User: The target is the BACON domain-containing protein from Deinococcus ruber.

Target sequence: MPKQLSIQDAGGQPLASFDFGEVLPGTSSSNKALLITNTGDADIAAVSAWIEQTSIADGELKVTVGGVTITSTDQASATALGSLAVGVSLTGQAWFSVPADSVGVPVDTGMLRLRGV

Starting antibody Fv: VH: EVQLVESGPSLVKPSQTLSLTCSVTGDSITSDNWNWIRKFPGNKLEFMGYIFLSGSTIYKPSLKSRISITRDTSKNQYFLQLNSVTAEDTATYYCARSPVEGPDLAFAMDYWGQGTSVTVSS VL: DIQMTQTTSSLSASLGDGITISCRASQDISDFLNWYQQKPDGTVKLLIYYSDKLLSGVPSRFSGSGSGTDYSLTISNLEQEDIATYFCQQAVRFPWTFGGGTKLEIK

This is the structural model for those sequences.
Amino acid sequence: MPKQLSIQDAGGQPLASFDFGEVLPGTSSSNKALLITNTGDADIAAVSAWIEQTSIADGELKVTVGGVTITSTDQASATALGSLAVGVSLTGQAWFSVPADSVGVPVDTGMLRLRGV
Amino acid sequence: EVQLVESGPSLVKPSQTLSLTCSVTGDSITSDNWNWIRKFPGNKLEFMGYIFLSGSTIYKPSLKSRISITRDTSKNQYFLQLNSVTAEDTATYYCARSPVEGPDLAFAMDYWGQGTSVTVSS
Amino acid sequence: DIQMTQTTSSLSASLGDGITISCRASQDISDFLNWYQQKPDGTVKLLIYYSDKLLSGVPSRFSGSGSGTDYSLTISNLEQEDIATYFCQQAVRFPWTFGGGTKLEIK
């Protein structure tokens, strides 16, 4: 695979999802660690990221990668993460925050998206 | 208490393969991540690579063509192989654990072996 | 790779003193910084992780601080057992890299 990004949990498993459990209004979950790795055979000149949220009013997925907070919600405004050489990883953290004025819902989600060029 | 012990030859000839074993007690090698680090003469530390609890590996890119990290889960051991060694590979080699639980500790190395000295010379 | 610099290669201090060891990264590492102690017998221990979090069982006279590119390890009330070389390590961008070490001697 010439260029390929992988998202892994702290144990090196491909990351399909995190379950942050119950998060009360006005609180945040504990952090969960992740890695973003160039698993291809070619350097990636630019990595960008954004987070697709189902509802910010009900809760918000928060992610940092390489120390950079991902604030964008679509590809057009994607947060730049810089270059990533073959075999190099960036360390990230993810958590879920619920606004104090949230009415609460049974399930709320967010999706981290990555693009490498 | 988690303990790691490196073992292997103290002398390896140039162009040969360096093979080291890390024996682990007090934790399962399938429950955490496991690292190899070396310390050169002059006190410089170099991170070489690690094997995840999943069994996948990540290697320092400059070593990728020569390095292999594997494990034997039945013996609770993991291994370093470094091919085509030169005198510049002379170092003390350490194995070390990175815990998976406790995301603030992820990718830190909380338990280290005592180290094993390896000299590469003819 | 991210370069980690400990400009002070050795320090000499008296028992009971406090000292500070500096570590600088070549780019922002956002608190992904760990501190290790290597005793003269070769034993290595993790002291501080994530810039300022003290590992359980490490004496409270050890503390970490810093942000961005500049980080410090502070040891207060120095004891004889603190004779060691101290290394910083970044964990934000693989490959992980170490500082050159700071050797502490008690006079």

None of these binders has been made or assayed, so every structure and effect on binding is a prediction.

Numbering each chain sequentially, with H: for heavy, L: for light and no prefix for the target, what do H:p.Leu53His in CDR-H2 and L:p.Phe32Tyr in CDR-L1 do?

Reply: This candidate ranks lower than the starting design, which remains the parent. H:His53 touches Gly11 just as leucine does. L:Tyr32 keeps the phenylalanine's contact with Thr91 but loses Gln93, and H:Ser54 drops its hydrogen bond to the Gly12 backbone. Either change could be responsible.

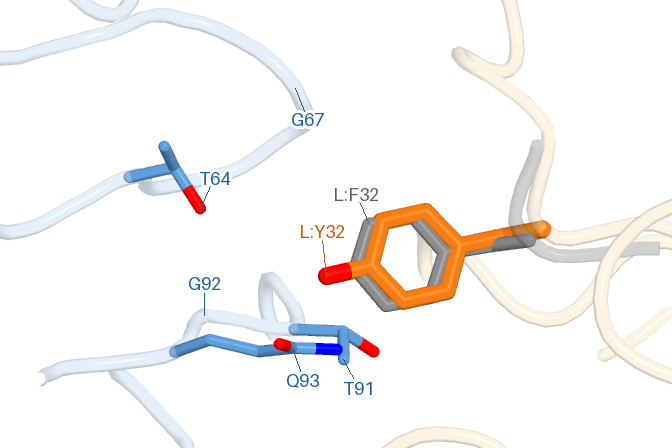
L:p.Phe32Tyr near Thr91 and Gln93, with the old side chain gray, the new one orange and target residues blue. Only one of the repeated predictions is pictured each time, with dashes for its possible hydrogen bonds; the description keeps to bonds found in a majority of the models.

User: What about H:p.Phe52His in CDR-H2 with L:p.Phe94Asn in CDR-L3?

Reply: It scores far below the parent and is dropped. In the parent, H:Phe52 covers Gly11, Gly12 and Leu35, while L:Phe94 lies against Ser89, bonded backbone to backbone. Making both polar may remove needed hydrophobic surface, but the candidate cannot be placed reliably enough to tell.

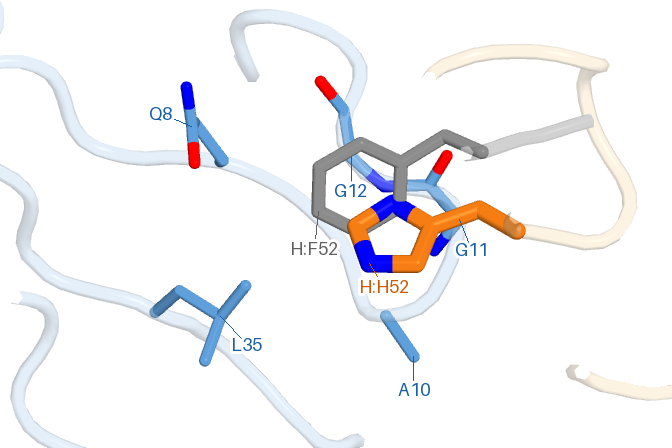
H:p.Phe52His beside Gly11, Gly12 and Leu35.

User: And L:p.Arg93Tyr with L:p.Phe94Ile, both in CDR-L3?

Reply: The pair is predicted to improve binding and becomes the parent. L:Tyr93 keeps Leu90 but gives up arginine's Val88 contact and hydrogen bond to the Ser83 backbone. L:Ile94 preserves both interactions with Ser89. Meanwhile L:Pro95 reaches Val88, H:Phe107 reaches Ala33, and L:Val92 adds a backbone hydrogen bond to Thr91. The loop may sit better along this partly hydrophobic target strand.

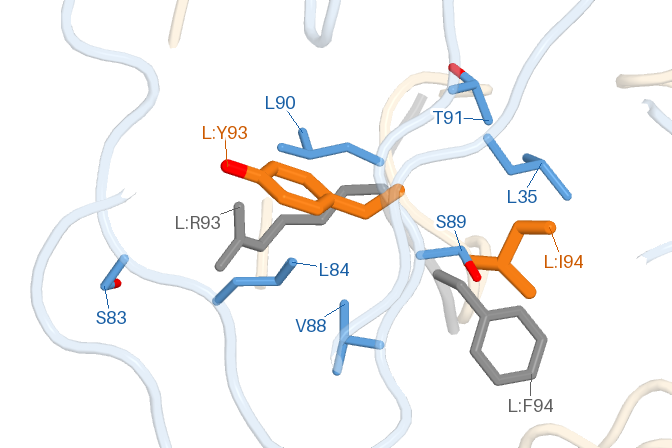
L:p.Arg93Tyr and L:p.Phe94Ile near Ser83, Val88, Ser89 and Leu90.

User: How does H:p.Leu53Arg fare with L:p.Tyr50Phe in CDR-L2?

Reply: It ranks higher, and both changes carry forward. H:Arg53 retains the Gly11 contact and adds a hydrogen bond between their backbones, while H:Ser54 settles against Gly12 and H:Val100 against Gly11. L:Tyr50 only grazes Gln93, and phenylalanine makes no lasting contact. A closer fit to the glycine loop is plausible, though neither change is isolated.

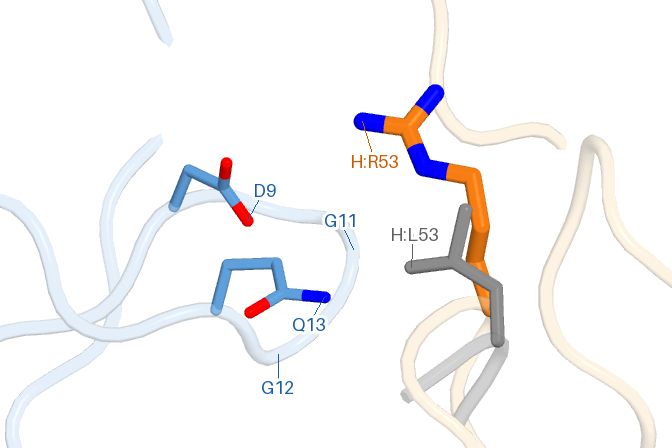
H:p.Leu53Arg near Asp9, Gly11 and Gly12.

User: What does H:p.Phe52Leu do alone?

Reply: It scores level with the parent, so phenylalanine stays. Leucine covers both glycines but misses Leu35, and L:Tyr93 loses a contact it has with Leu84 in this parent. Gains may offset this: H:Arg53 forms a salt bridge with Asp9, the H:Pro103 backbone bonds to Gln93, and L:Ile94 touches Thr91. An aromatic ring seems optional here.

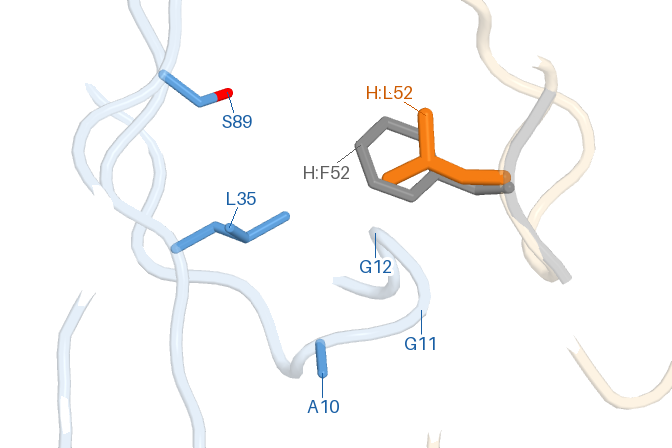
H:p.Phe52Leu beside Gly11, Gly12 and Leu35.

User: And H:p.Phe52Val with L:p.Pro95Asp in CDR-L3?

Reply: This candidate is predicted to bind far more weakly and is discarded. Valine, like leucine, keeps the glycines and loses Leu35, and the Asp9 salt bridge appears again. L:Asp95 loses proline's contact with Val88. Replacing a rigid, nonpolar residue with a charge could unsettle the loop, although valine may also be too short.

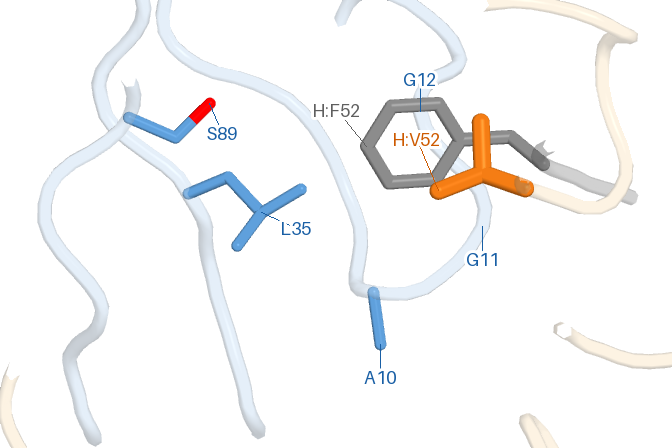
H:p.Phe52Val near Gly11, Gly12 and Leu35.

User: What about H:p.Ile58Leu in CDR-H2 with L:p.Ala91Ile in CDR-L3?

Reply: It ranks much lower, leaving the parent in place. H:Leu58 brushes Leu35 and Ser89 instead of Gly87 and Ser89, and L:Ile91 keeps the backbone hydrogen bond to Thr91. Elsewhere L:Phe32 gains Gln93, but H:Arg53 loses its Gly11 bond, H:Pro103 loses Ala33 and L:Tyr93 loses Leu84. The cost appears indirect.

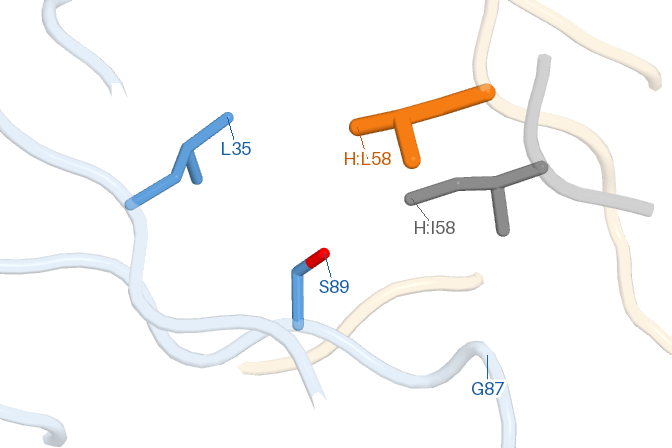
H:p.Ile58Leu near Leu35, Gly87 and Ser89.

User: How do H:p.Asn33Gln in CDR-H1 and H:p.Val100Thr in CDR-H3 compare?

Reply: Together they are predicted to impair binding severely, and neither is kept. H:Asn33 hydrogen-bonds to the Ala10 backbone and H:Val100 rests against Ala10 and Gly11, whereas the longer glutamine and more polar threonine hold nothing consistently. The antibody repositions, pulling H:Phe52 off Gly12 and Leu35 and toward Ala10. The original pair probably helps anchor this target loop.

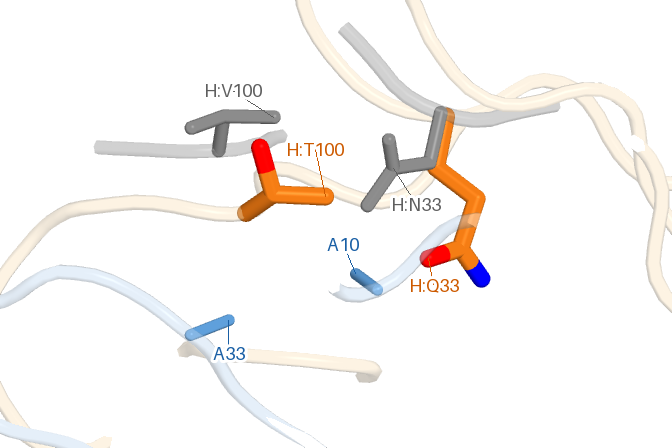
H:p.Val100Thr and H:p.Asn33Gln near Ala10 and Ala33, with the old binder overlaid on the new pose.

User: What happens with L:p.Ala91Phe?

Reply: It scores above the parent and replaces it. Phenylalanine makes only the backbone hydrogen bond to Thr91 that alanine makes. However, the H:Pro103 backbone now bonds to Gln93, L:Phe50 contacts Gln93, and L:Ile94 contacts Thr91. The ring may work by supporting neighboring loops.

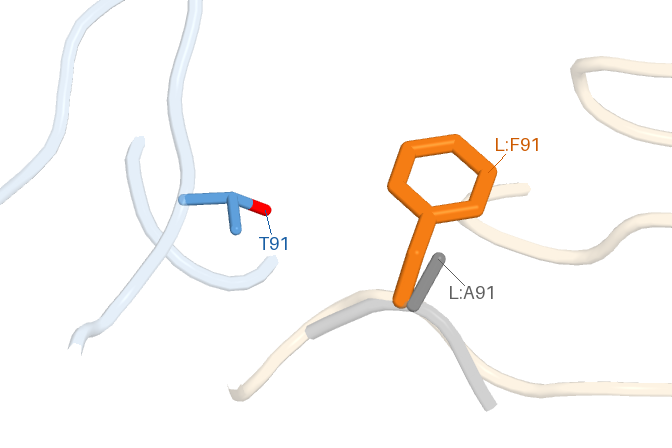
L:p.Ala91Phe beside Thr91.

User: And restoring two starting residues, with L:p.Phe50Tyr and L:p.Ile94Phe?

Reply: That ranks far lower and is set aside. L:Tyr50 adds a hydrogen bond to the existing Gln93 contact, but L:Phe94 holds only Ser89, losing Thr91. Despite small gains elsewhere, H:Arg53 loses its Gly11 bond, H:Phe107 leaves Ala33, and L:Phe32 trades Gly67 for Thr91.

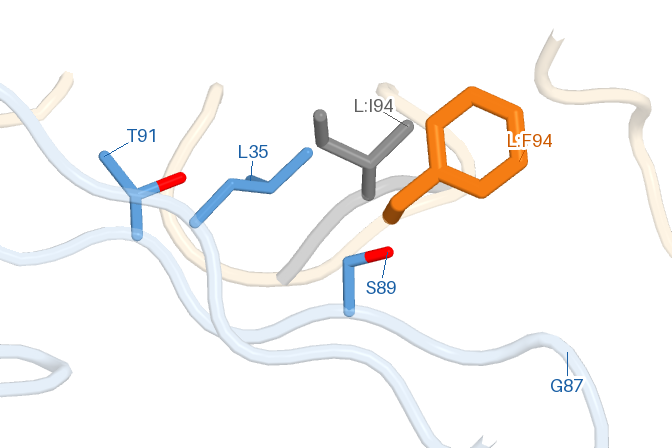
L:p.Ile94Phe near Leu35, Ser89 and Thr91.

User: What does L:p.Tyr93Thr do?

Reply: Predicted binding is about unchanged, and tyrosine stays. In this parent the ring spans Leu84, Val88 and Leu90, while threonine reaches only Val88. Covering the two leucines apparently adds little.

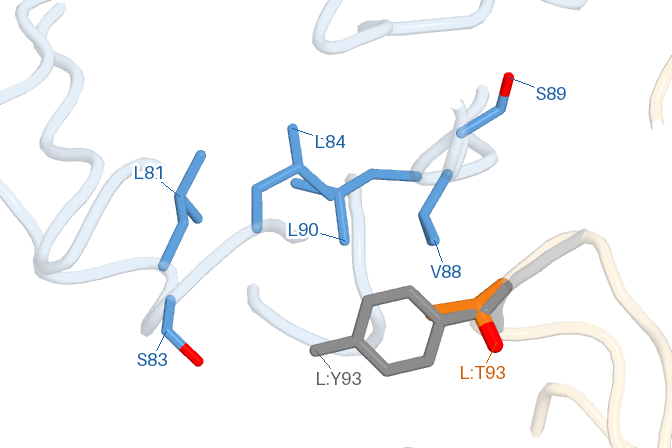
L:p.Tyr93Thr near Leu84, Val88 and Leu90.

User: What about H:p.Phe107Leu in CDR-H3 with L:p.Ile94Tyr?

Reply: The candidate scores well below the parent, a large drop, and is rejected. The parent's H:Phe107 bridges Ala33, Leu35 and Thr91, and its L:Ile94 meets Ser89 and Thr91. Shrinking one and enlarging the other may spoil the fit, but no dependable binding arrangement emerges to show how.

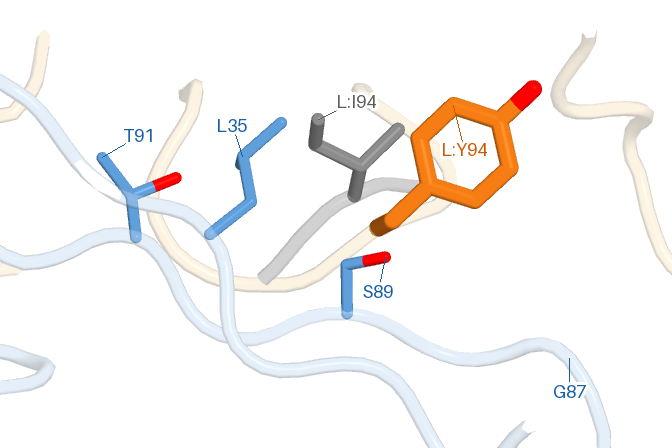
L:p.Ile94Tyr near Leu35, Ser89 and Thr91.

User: And L:p.Phe91Tyr?

Reply: The added hydroxyl is predicted to impair binding, so phenylalanine remains. The backbone bond to Thr91 survives and H:Ser56 bonds to Gly12, but H:Arg53 loses its Gly11 bond, L:Phe50 leaves Gln93, and L:Ile94 swaps Thr91 for Leu35. The hydroxyl may disturb the loops that the plain ring supports.

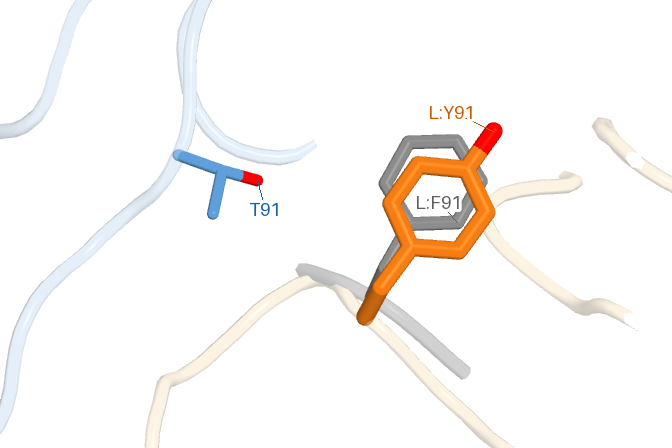
L:p.Phe91Tyr beside Thr91.

User: How does L:p.Ile94Phe fare by itself?

Reply: It ranks far below the parent, which keeps isoleucine. Phenylalanine again holds Ser89 without Thr91. L:Phe32 picks up Thr91, but the H:Arg53 bond to Gly11, the H:Pro103 bond to Gln93 and the H:Phe107 contact with Ala33 disappear. This change alone could explain the earlier double reversion, perhaps because the ring pushes the heavy chain out of place.

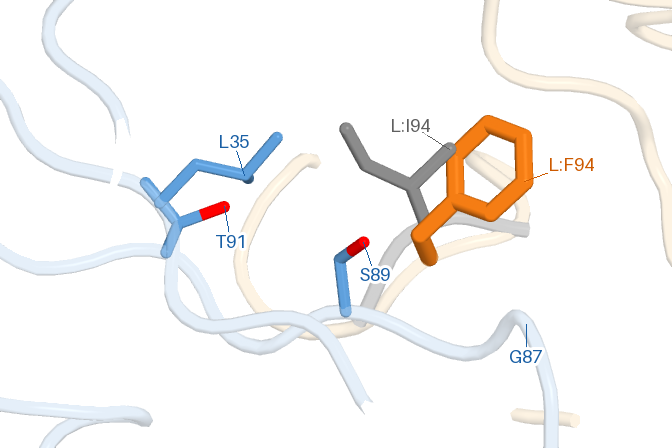
L:p.Ile94Phe near Gly87, Ser89 and Thr91.

User: What about H:p.Ser56Asn in CDR-H2 with L:p.Phe32Trp?

Reply: This candidate is predicted to bind more tightly and becomes the parent. Where serine only skims Gly12, H:Asn56 hydrogen-bonds to its backbone. L:Trp32 keeps Thr64 and Gly67 and extends over Gly66, Thr91 and Gly92, while L:Ile94 gains Leu35. Glycines leave backbone exposed, which should suit both an amide and a broad, flat ring, so either change may contribute.

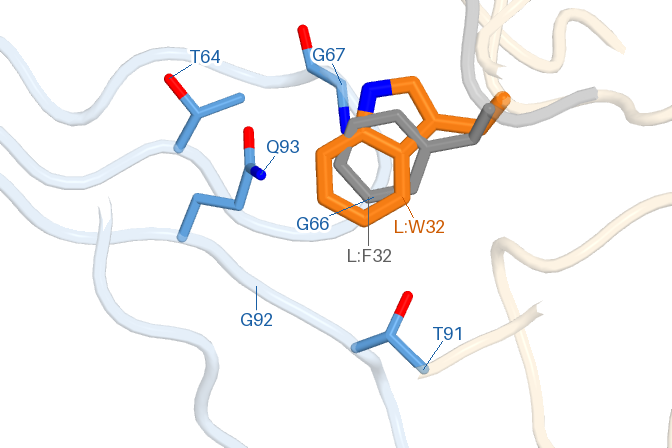
L:p.Phe32Trp near Thr64, Gly66, Gly67, Thr91 and Gly92.

User: And H:p.Val100Ser with H:p.Phe107Val?

Reply: They score below the parent and are not adopted. H:Ser100 loses Gly11 and hardly reaches Ala10, while H:Val107 loses Ala33 and Leu35 and only brushes Thr91. The H:Arg53 bond to Gly11 also goes. New contacts from H:Phe52 to Ala10 and H:Pro61 to Gly87 seemingly cannot replace the lost nonpolar packing.

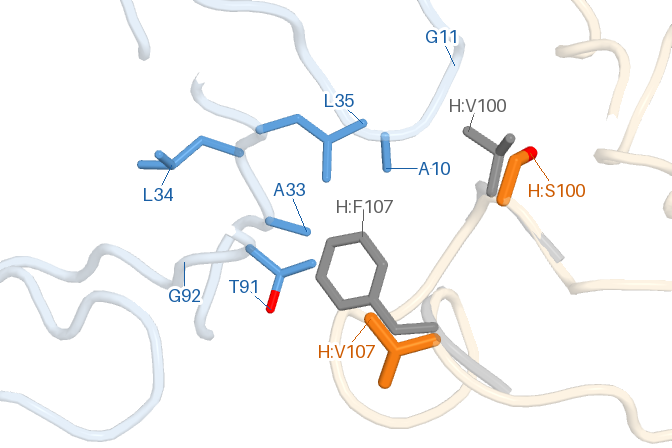
H:p.Phe107Val and H:p.Val100Ser near Ala10, Gly11, Ala33, Leu35 and Thr91.

User: What do H:p.Ile58Val and H:p.Asp104Glu, in CDR-H3, do?

Reply: The ranking hardly moves, so the parent stands. H:Val58 skims Gly87 and loses a faint Ser89 contact. H:Glu104 gives up aspartate's hydrogen bond to Gln93, merely grazing it and Asn31, while L:Trp32 gains Gln93. That hydrogen bond seems replaceable.

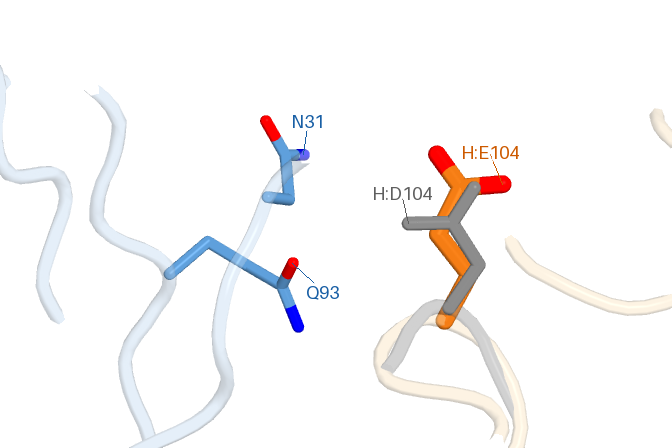
H:p.Asp104Glu near Asn31 and Gln93.

User: Which design is best overall?

Reply: The current parent ranks far higher than the start and has a confidently predicted interface. It carries H:p.Leu53Arg, H:p.Ser56Asn, L:p.Phe32Trp, L:p.Tyr50Phe, L:p.Ala91Phe, L:p.Arg93Tyr and L:p.Phe94Ile.

Final sequence: VH: EVQLVESGPSLVKPSQTLSLTCSVTGDSITSDNWNWIRKFPGNKLEFMGYIFRSGNTIYKPSLKSRISITRDTSKNQYFLQLNSVTAEDTATYYCARSPVEGPDLAFAMDYWGQGTSVTVSS VL: DIQMTQTTSSLSASLGDGITISCRASQDISDWLNWYQQKPDGTVKLLIYFSDKLLSGVPSRFSGSGSGTDYSLTISNLEQEDIATYFCQQFVYIPWTFGGGTKLEIK

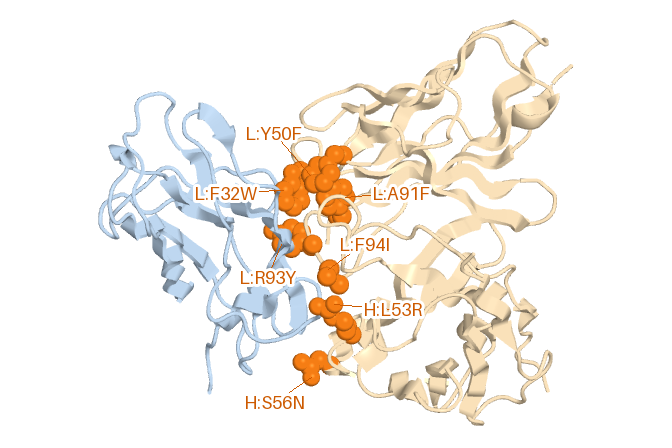
The whole final complex, with the target pale blue, the binder pale orange and side chains that differ from the start as orange spheres.

User: What does this target want from a binder?

Reply: The predictions favor gripping exposed backbone in two places. At the loop from Ala10 to Gly12, they favor short polar side chains at H:Asn33, H:Ser54 and H:Asn56, a backbone bond from H:Arg53, and nonpolar cover from H:Val100 and H:Phe52, where leucine also serves. Along Ser89 to Thr91, they favor backbone bonds from L:Phe91, L:Val92 and L:Ile94, with L:Pro95 against Val88. Large aromatics complete the fit: H:Phe107 over Ala33, Leu35 and Thr91, and L:Trp32 over Gly66, Gly67 and Gly92.

The clearest preferences, from single changes, are phenylalanine over alanine or tyrosine at L:91 and isoleucine over phenylalanine at L:94. Positions L:93, H:58 and H:104 look more tolerant. On the less certain evidence of paired changes, the predictions favor avoiding polar residues at H:52, H:100 and L:94, a longer side chain at H:33, a smaller one at H:107 and a negative charge at L:95.